# Fitting a Minibinder to a Sphingobacterium Adhesin Domain

An arginine stands out in this binding site, set on a strand among hydrophobic neighbors and offering both a positive charge and a long side chain to pack against. It belongs to the target, an auto-transporter adhesin head GIN domain-containing protein from Sphingobacterium, of which the sequence below may be one domain.

Target: MKLFSVFLFFIALQSCTVQRIGKKEKGSLYINTSIPAHSSLAISTEDASPFSIETKKSSTGRLKILNESEEIEMEKDKTFTLNVNQKGNIVFLNQSDQGTNIQLRVYNHTSKIIQKTNLIH

Starting binder, 81 residues: QEPYLEGIIIVVIKRKGKPYEVIAYNLQGEKVDFPEGLSKEYFIKLAEEESDYPIEIFIYSKKDKFPKNTKLINELISELQ

The predicted pose of the binder on its target:
Amino acid sequence: MKLFSVFLFFIALQSCTVQRIGKKEKGSLYINTSIPAHSSLAISTEDASPFSIETKKSSTGRLKILNESEEIEMEKDKTFTLNVNQKGNIVFLNQSDQGTNIQLRVYNHTSKIIQKTNLIH
Amino acid sequence: QEPYLEGIIIVVIKRKGKPYEVIAYNLQGEKVDFPEGLSKEYFIKLAEEESDYPIEIFIYSKKDKFPKNTKLINELISELQ
Repeated sequence: MKLFSVFLFFIALQSCTVQRIGKKEKGSLYINTSIPAHSSLAISTEDASPFSIETKKSSTGRLKILNESEEIEMEKDKTFTLNVNQKGNIVFLNQSDQGTNIQLRVYNHTSKIIQKTNLIH
Repeated sequence: QEPYLEGIIIVVIKRKGKPYEVIAYNLQGEKVDFPEGLSKEYFIKLAEEESDYPIEIFIYSKKDKFPKNTKLINELISELQ
């Protein structure tokens, strides 16, 4: 498709992040996204209620989980299943110079899920 | 064509039995006219090939201009909940 030549050149000057969002059986919310370099991704409930999260990192980038004052280093392709009880908030931290993909399944939530990405100073 | 110097967000919403919806937003999360030099059909095809997720969000930005518009993303998540 020759019409895409100008479009592809424009994209080459830009960073691309793809996020996919879906709701599947039993009300699970699936999020597949990239956490940019020097950034955090926070997942929370609107009313700070508890929820569960199943998460996996499919790339070699370094990510840490900050949950209830504990730090957990994520290993590539290892699934972590966590309960988020305190304040209904969990953070995925990318301190590296490279964007890193993460897969999330959020379930057992009773209020709306909020996603927020912040730069780390 | 240059109104997207900071970047652009392309959202594809897949709906059963209906044409897919393709929407362009600036990095502030404001809906903008779909750029003349871009093809909605290209993004529809790309979204079909990438997954069966009902919402695919393609974010194009300069390296140092990461979009901070969590409101748009959270509104899309809320539509699924």

Initially, the binder's third strand lay against target Val18, Ile21 and that arginine, Arg20, while its third helix reached target residues from Lys112 to Lys116. Each step made one replacement in the parent, meaning the best design up to that point. All structures and binding outcomes were computed, not measured.

## Step 1: D64E

D64E lengthened Asp64, in the binder's second helix, which had no steady target contact. Following this replacement, the complex showed impaired predicted binding. The variant could not be placed confidently on the target, and the contacts did not explain why so conservative a change mattered.

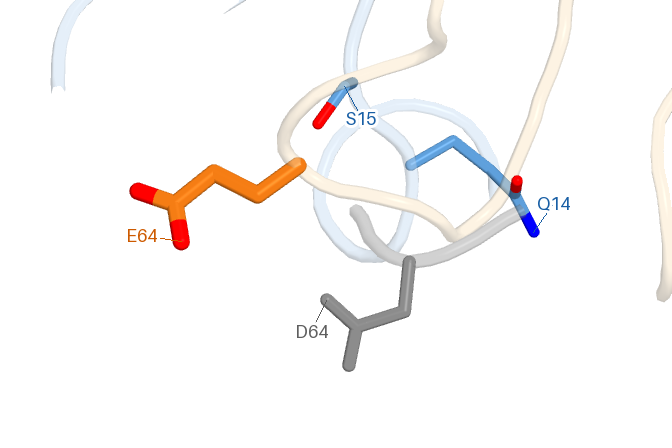
D64E laid onto the parent's pose near target Gln14 and Ser15, with the old side chain gray, the new one orange and target residues blue. Here and below, any dashes link polar atoms that lie close in one sampled model; the discussion ignores those that don't recur across predictions.

## Step 2: Y53F

Y53F removed the hydroxyl from Tyr53, a binder loop residue resting against target Arg20 and Tyr30. The computed affinity roughly equaled that of the parent, which was retained. Phe53 kept both partners and added target Ile21 and Gly22, while binder Glu50 met Arg20. The ring apparently sufficed for packing.

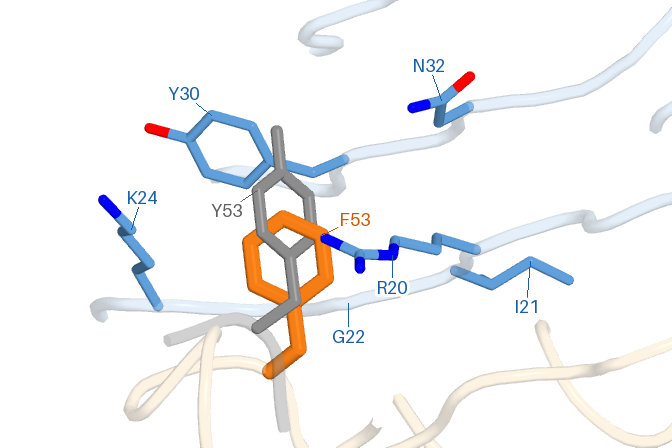
Y53F with target Arg20, Ile21, Gly22 and Tyr30.

## Step 3: Y42E

Y42E put an acid in place of Tyr42, in the binder's first helix, which made no lasting contact with the target. Bearing this replacement, the binder was predicted to bind less strongly. No reliable pose emerged. The ring may have supported the binder's own fold, but the contacts left the cause open.

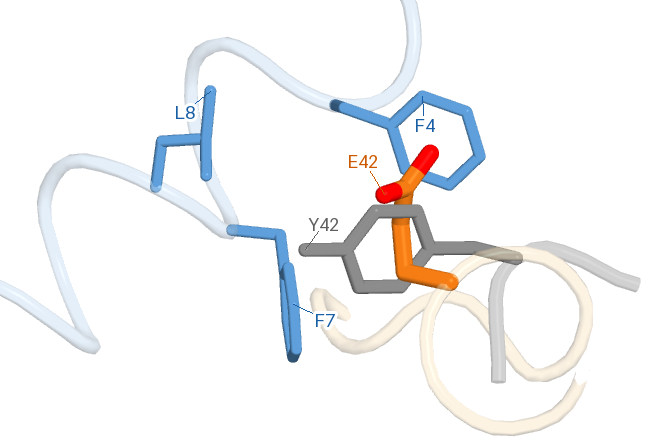
Y42E laid onto the parent's pose near target Phe4, Phe7 and Leu8.

## Step 4: I57H

I57H changed Ile57, on the binder's third strand, which packed against target Ile21. For this variant, binding was expected to be weaker than the parent's. Its position on the target became uncertain, plausibly because a polar imidazole substituted poorly for a branched hydrocarbon beside another isoleucine.

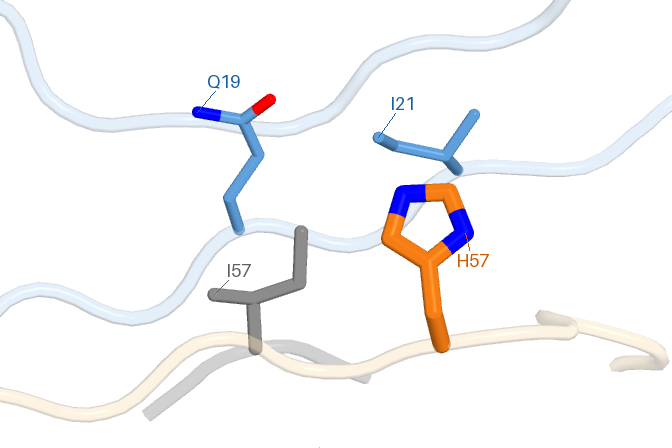
I57H laid onto the parent's pose beside target Gln19 and Ile21.

## Step 5: N74F

N74F replaced Asn74, in the binder's third helix, which touched target Ile114 and Gln115 and hydrogen-bonded to the latter's backbone. The target was predicted to be bound less well than by the parent. The model found no dependable arrangement for the pair. A phenyl group cannot make that hydrogen bond, and its bulk may also have crowded the site.

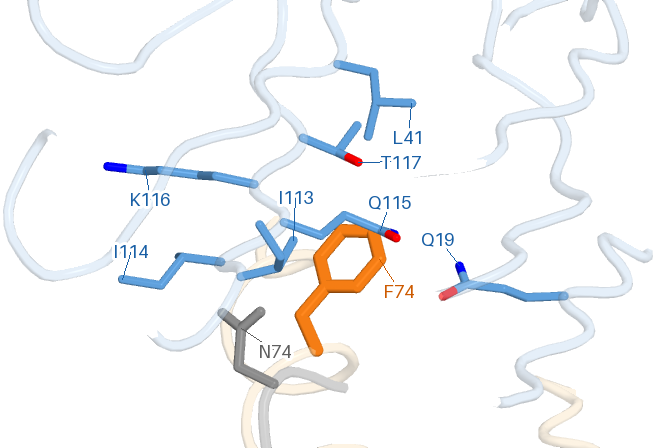
N74F laid onto the parent's pose near target Ile114, Gln115 and Lys116.

## Step 6: E49F

E49F placed a ring at Glu49, a residue of the binder's first helix with no steady target partner. Modelled binding rose, and the variant became the parent.

Phe49 only grazed target Arg20, but the pose shifted. Binder Asp52 formed a salt bridge with target Lys24, while binder Tyr53 and Lys63 settled against target Gly22 and Ser15, respectively. The benefit probably came more from this repositioning than from the ring's own contact.

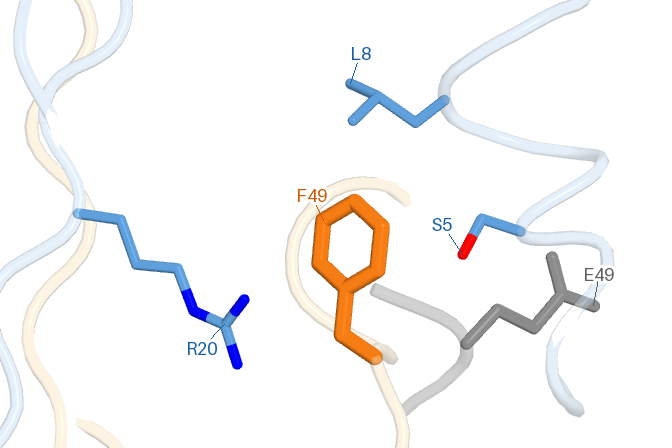
E49F with target Ser5, Leu8 and Arg20.

## Step 7: I55D

I55D introduced a charge at Ile55, on the binder's third strand, whose backbone hydrogen-bonded to that of target Lys23. The complex showed greatly improved predicted binding, and I55D was carried forward with E49F.

Asp55 kept the backbone bond, and binder Asp52 switched its salt bridge from target Lys24 to Arg20. Binder Glu56 stopped packing against Arg20, and binder Lys63 lost a backbone bond to target Ser15. An acid likely suited this basic stretch of the target better than a hydrocarbon, although Asp55 formed no salt bridge itself.

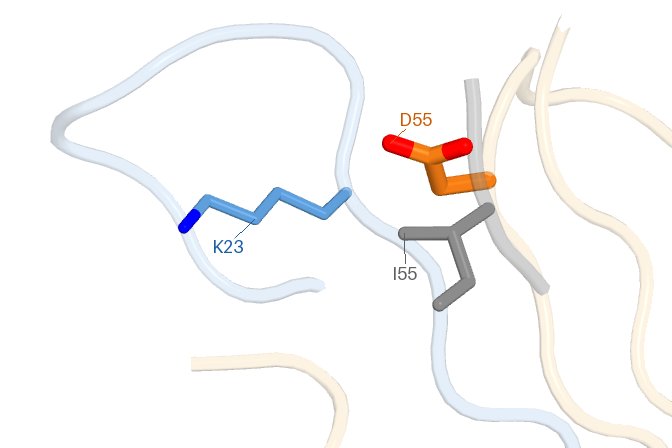
I55D with target Lys23.

## Step 8: E56V

E56V removed the charge of Glu56, next along the binder's strand, which made a salt bridge with target Arg20 and touched Gly22. The computed affinity trailed that of the parent.

Val56 packed against both residues, binder Tyr53 met Arg20, and binder Phe49 reached target Met1 and Phe9. However, Arg20 lost its salt bridges to both position 56 and binder Asp52. The added packing seemingly could not make up for the charge pairing.

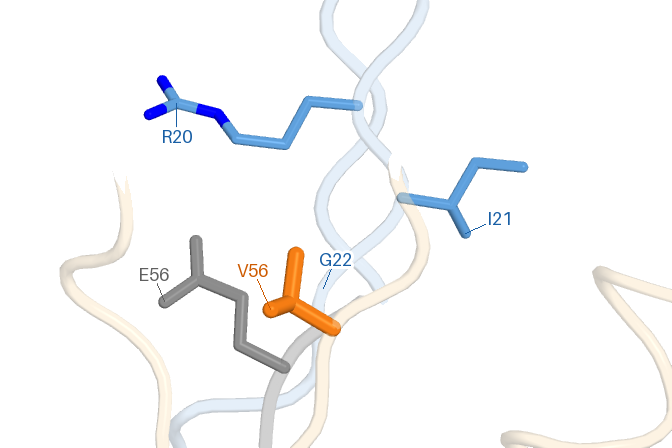
E56V with target Arg20, Ile21 and Gly22.

## Step 9: F58Y

F58Y added a hydroxyl to Phe58, on the binder's third strand, which by now lay against target Arg20. With this replacement, the binder was predicted to hold the target less strongly. Tyr58 kept that contact, and binder Phe66 gained one with target Pro36, so the contacts offered no explanation. Partly burying the hydroxyl may have carried a cost.

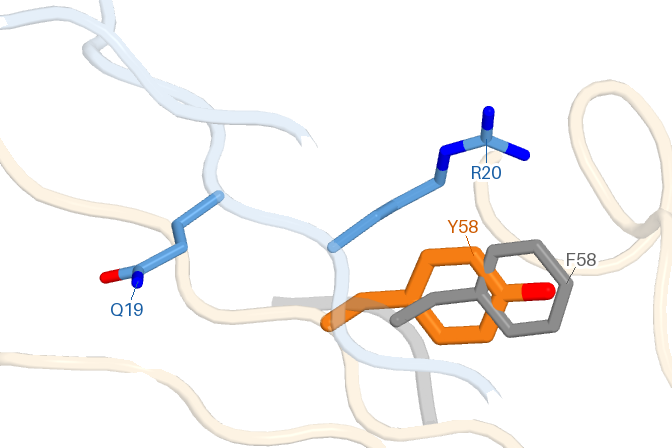
F58Y with target Gln19 and Arg20.

## Step 10: P3L

P3L replaced Pro3, in the binder's N-terminal loop, which touched target Cys16. Binding was expected to be on par with the parent's, so proline stayed. Leu3 met target Leu13 instead, and binder Ile77 lost contact with target Gln115. One hydrophobic contact had apparently been traded for another of similar worth.

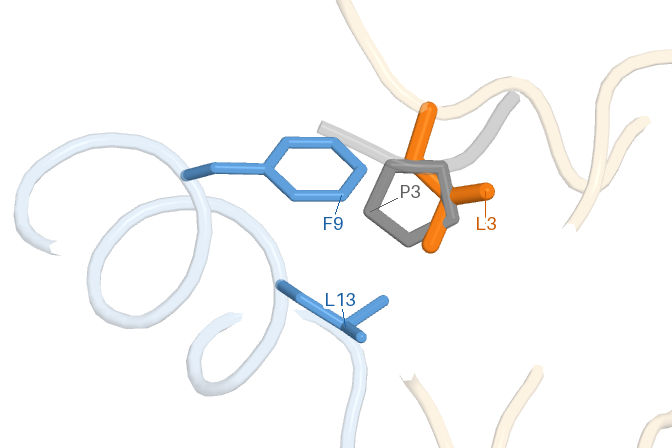
P3L near target Phe9 and Leu13, with the parent laid onto the new pose.

## Step 11: Y53F

Y53F was tried again in the current parent, where the binder's loop tyrosine lay against target Gly22, Lys24 and Tyr30. In the model, the target was bound about as well as before, and the parent stood. Phe53 kept those partners and added target Lys23, again suggesting that the hydroxyl contributed little.

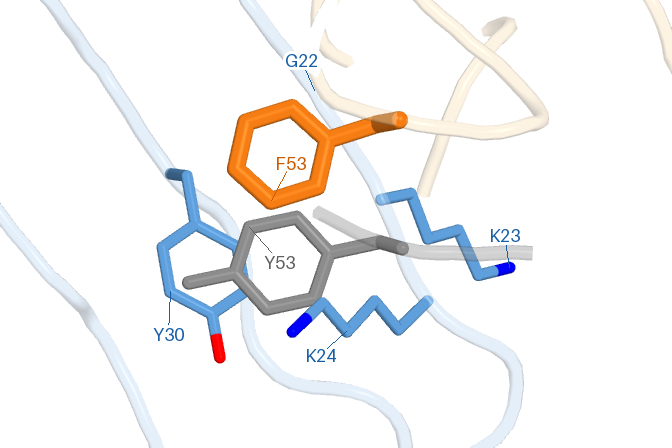
Y53F with target Gly22, Lys23, Lys24 and Tyr30.

## Step 12: L5Q

L5Q put an amide at Leu5, a binder loop residue that leaned on target Cys16. Modelled binding held steady, and leucine was kept. Gln5 had no persistent target contact, which implied that the leucine's packing was worth little.

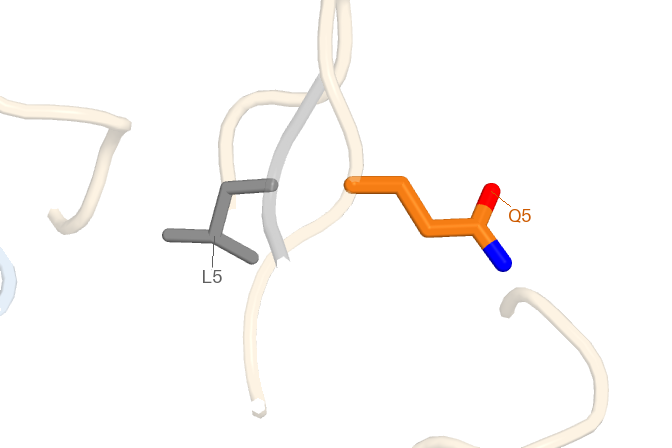
L5Q with the parent laid onto the new pose and no target residue close enough to draw.

## Step 13: E2F

E2F replaced Glu2, in the same binder loop, which only brushed target Ala12 and Ser15. The complex showed essentially unchanged predicted binding, and the replacement was not adopted. Phe2 packed against target Ala12 and Cys16, but a chain end may be too mobile to profit from such contacts.

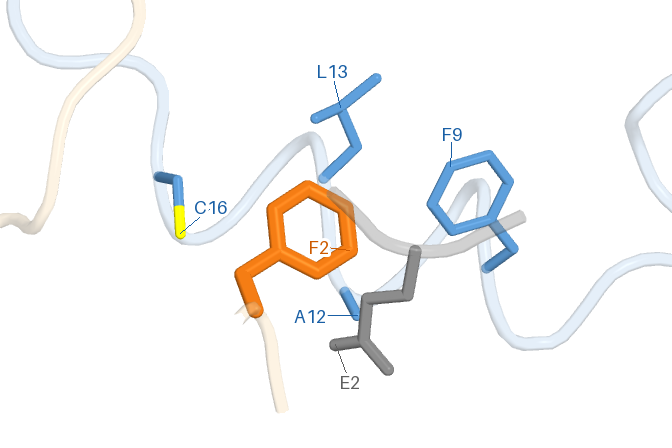
E2F near target Phe9, Ala12, Leu13 and Cys16, with the parent laid onto the new pose.

## Step 14: D52E

D52E lengthened Asp52, the binder loop residue salt-bridged to target Arg20. The computed affinity about matched that of the parent, which remained in place. Glu52 preserved the bridge, while binder Ile77 lost contact with target Gln115. Charge seemed to matter more here than length.

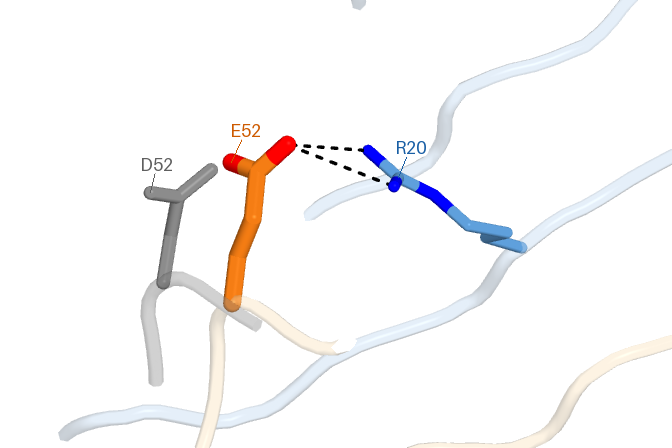
D52E with target Arg20.

## Step 15: I57Q

I57Q changed Ile57 on the binder's third strand, now paired backbone to backbone with target Ile21. Bearing glutamine, the binder was predicted to bind far less strongly. No trustworthy pose was found. As with histidine, a polar residue had displaced a hydrophobic, β-branched one that probably held the strand in position for pairing.

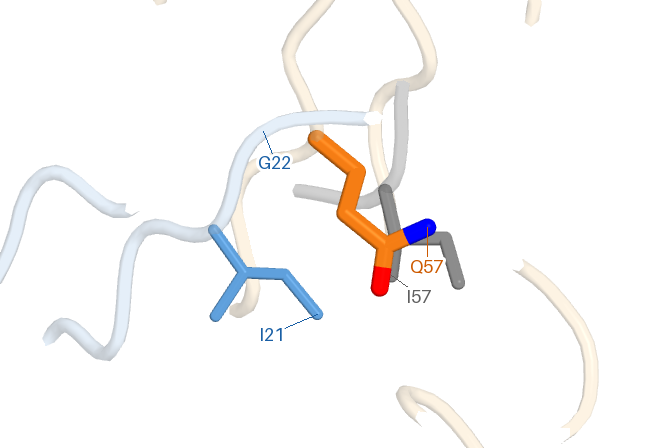
I57Q with target Ile21 and Gly22.

## Step 16: F58I

F58I exchanged the ring of binder Phe58, resting on target Arg20, for a branched chain. Expected binding was level with the parent's, and phenylalanine stayed. Ile58 still lay against Arg20, while binder Lys63 gained packing with target Ser15 and hydrogen bonds to the backbones of Gln14 and Ser15. Together with F58Y, this suggested that the strand position preferred a nonpolar side chain, aromatic or not.

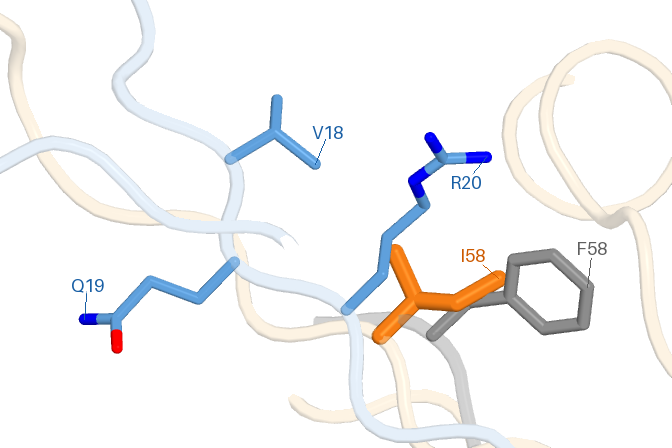
F58I with target Val18, Gln19 and Arg20.

## Step 17: P67L

P67L replaced Pro67, in the binder's second helix, which contacted target Pro36 and Thr117. The target was predicted to be bound better than by the parent, and the replacement was carried forward.

Leu67 kept Pro36 and exchanged Thr117 for target Val18. Binder Ile59 and Lys63 also closed on Val18, and Ile59 reached target Ile21, although binder Thr70 left target Lys116. Leucine likely completed a hydrophobic cluster, and removing proline may also have let the helix adjust.

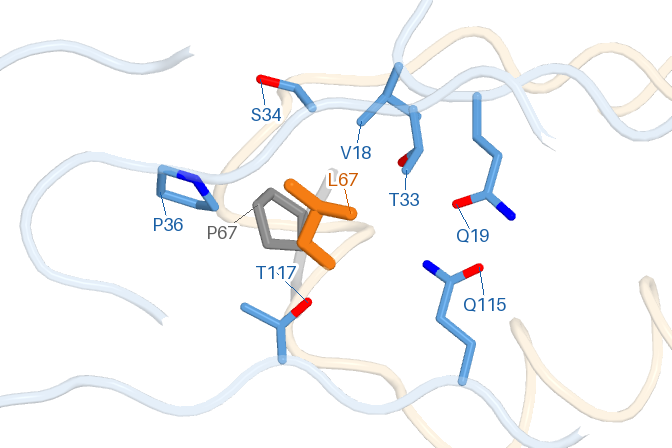
P67L with target Val18, Pro36 and Thr117.

## Step 18: Q1I

Q1I altered Gln1, at the tip of the binder's N-terminal loop, which had no regular target contact. Modelled binding stayed about level, and the parent was retained. Ile1 touched target Ala12, a contact probably too peripheral to matter.

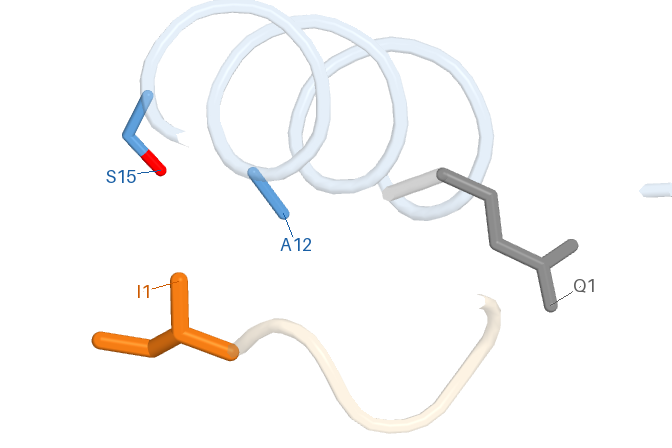
Q1I near target Ala12 and Ser15, with the parent laid onto the new pose.

## The final design and what the target favored

The best design combined E49F, I55D and P67L. Its predicted binding was far better than that of the starting binder, and its interface was modelled with confidence.

Final binder: QEPYLEGIIIVVIKRKGKPYEVIAYNLQGEKVDFPEGLSKEYFIKLAEFESDYPDEIFIYSKKDKFLKNTKLINELISELQ

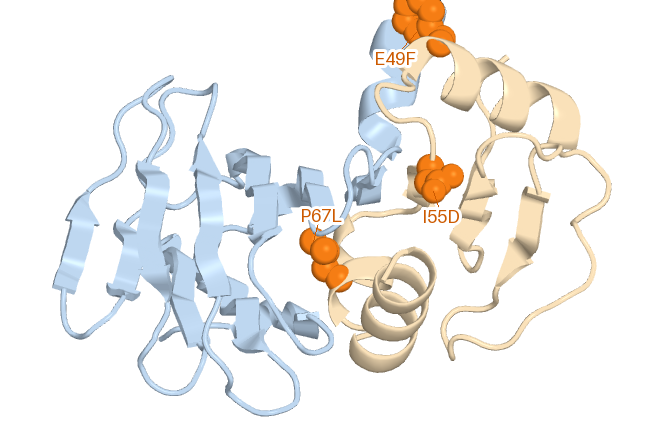
The whole final complex, with the target pale blue, the binder pale orange and the side chains from E49F, I55D and P67L as orange spheres.

The predictions favored a binder strand paired with the target's backbone, through binder Asp55, Ile57 and Ile59, along target Val18 to Lys23. Near the basic end of that stretch they favored acids: aspartate at binder position 55, glutamate at 56, and either at 52, the last two bridging to target Arg20. Binder position 57 did best with isoleucine, 58 accepted phenylalanine or isoleucine, and 53 accepted tyrosine or phenylalanine.

Around the strand, the models preferred leucine at binder position 67, against target Val18 and Pro36, and asparagine at 74, bonded to the backbone of target Gln115. Phenylalanine at binder position 49 appeared to help indirectly. Binder Ile77, Leu80 and Gln81 extended the interface but were never varied, and replacements near the N-terminus made little difference.

The predictions argued against polar residues at binder position 57, tyrosine at 58, loss of the acid at 56 and a bulky ring at 74. For less clear reasons, they also disfavored glutamate at 42 and 64.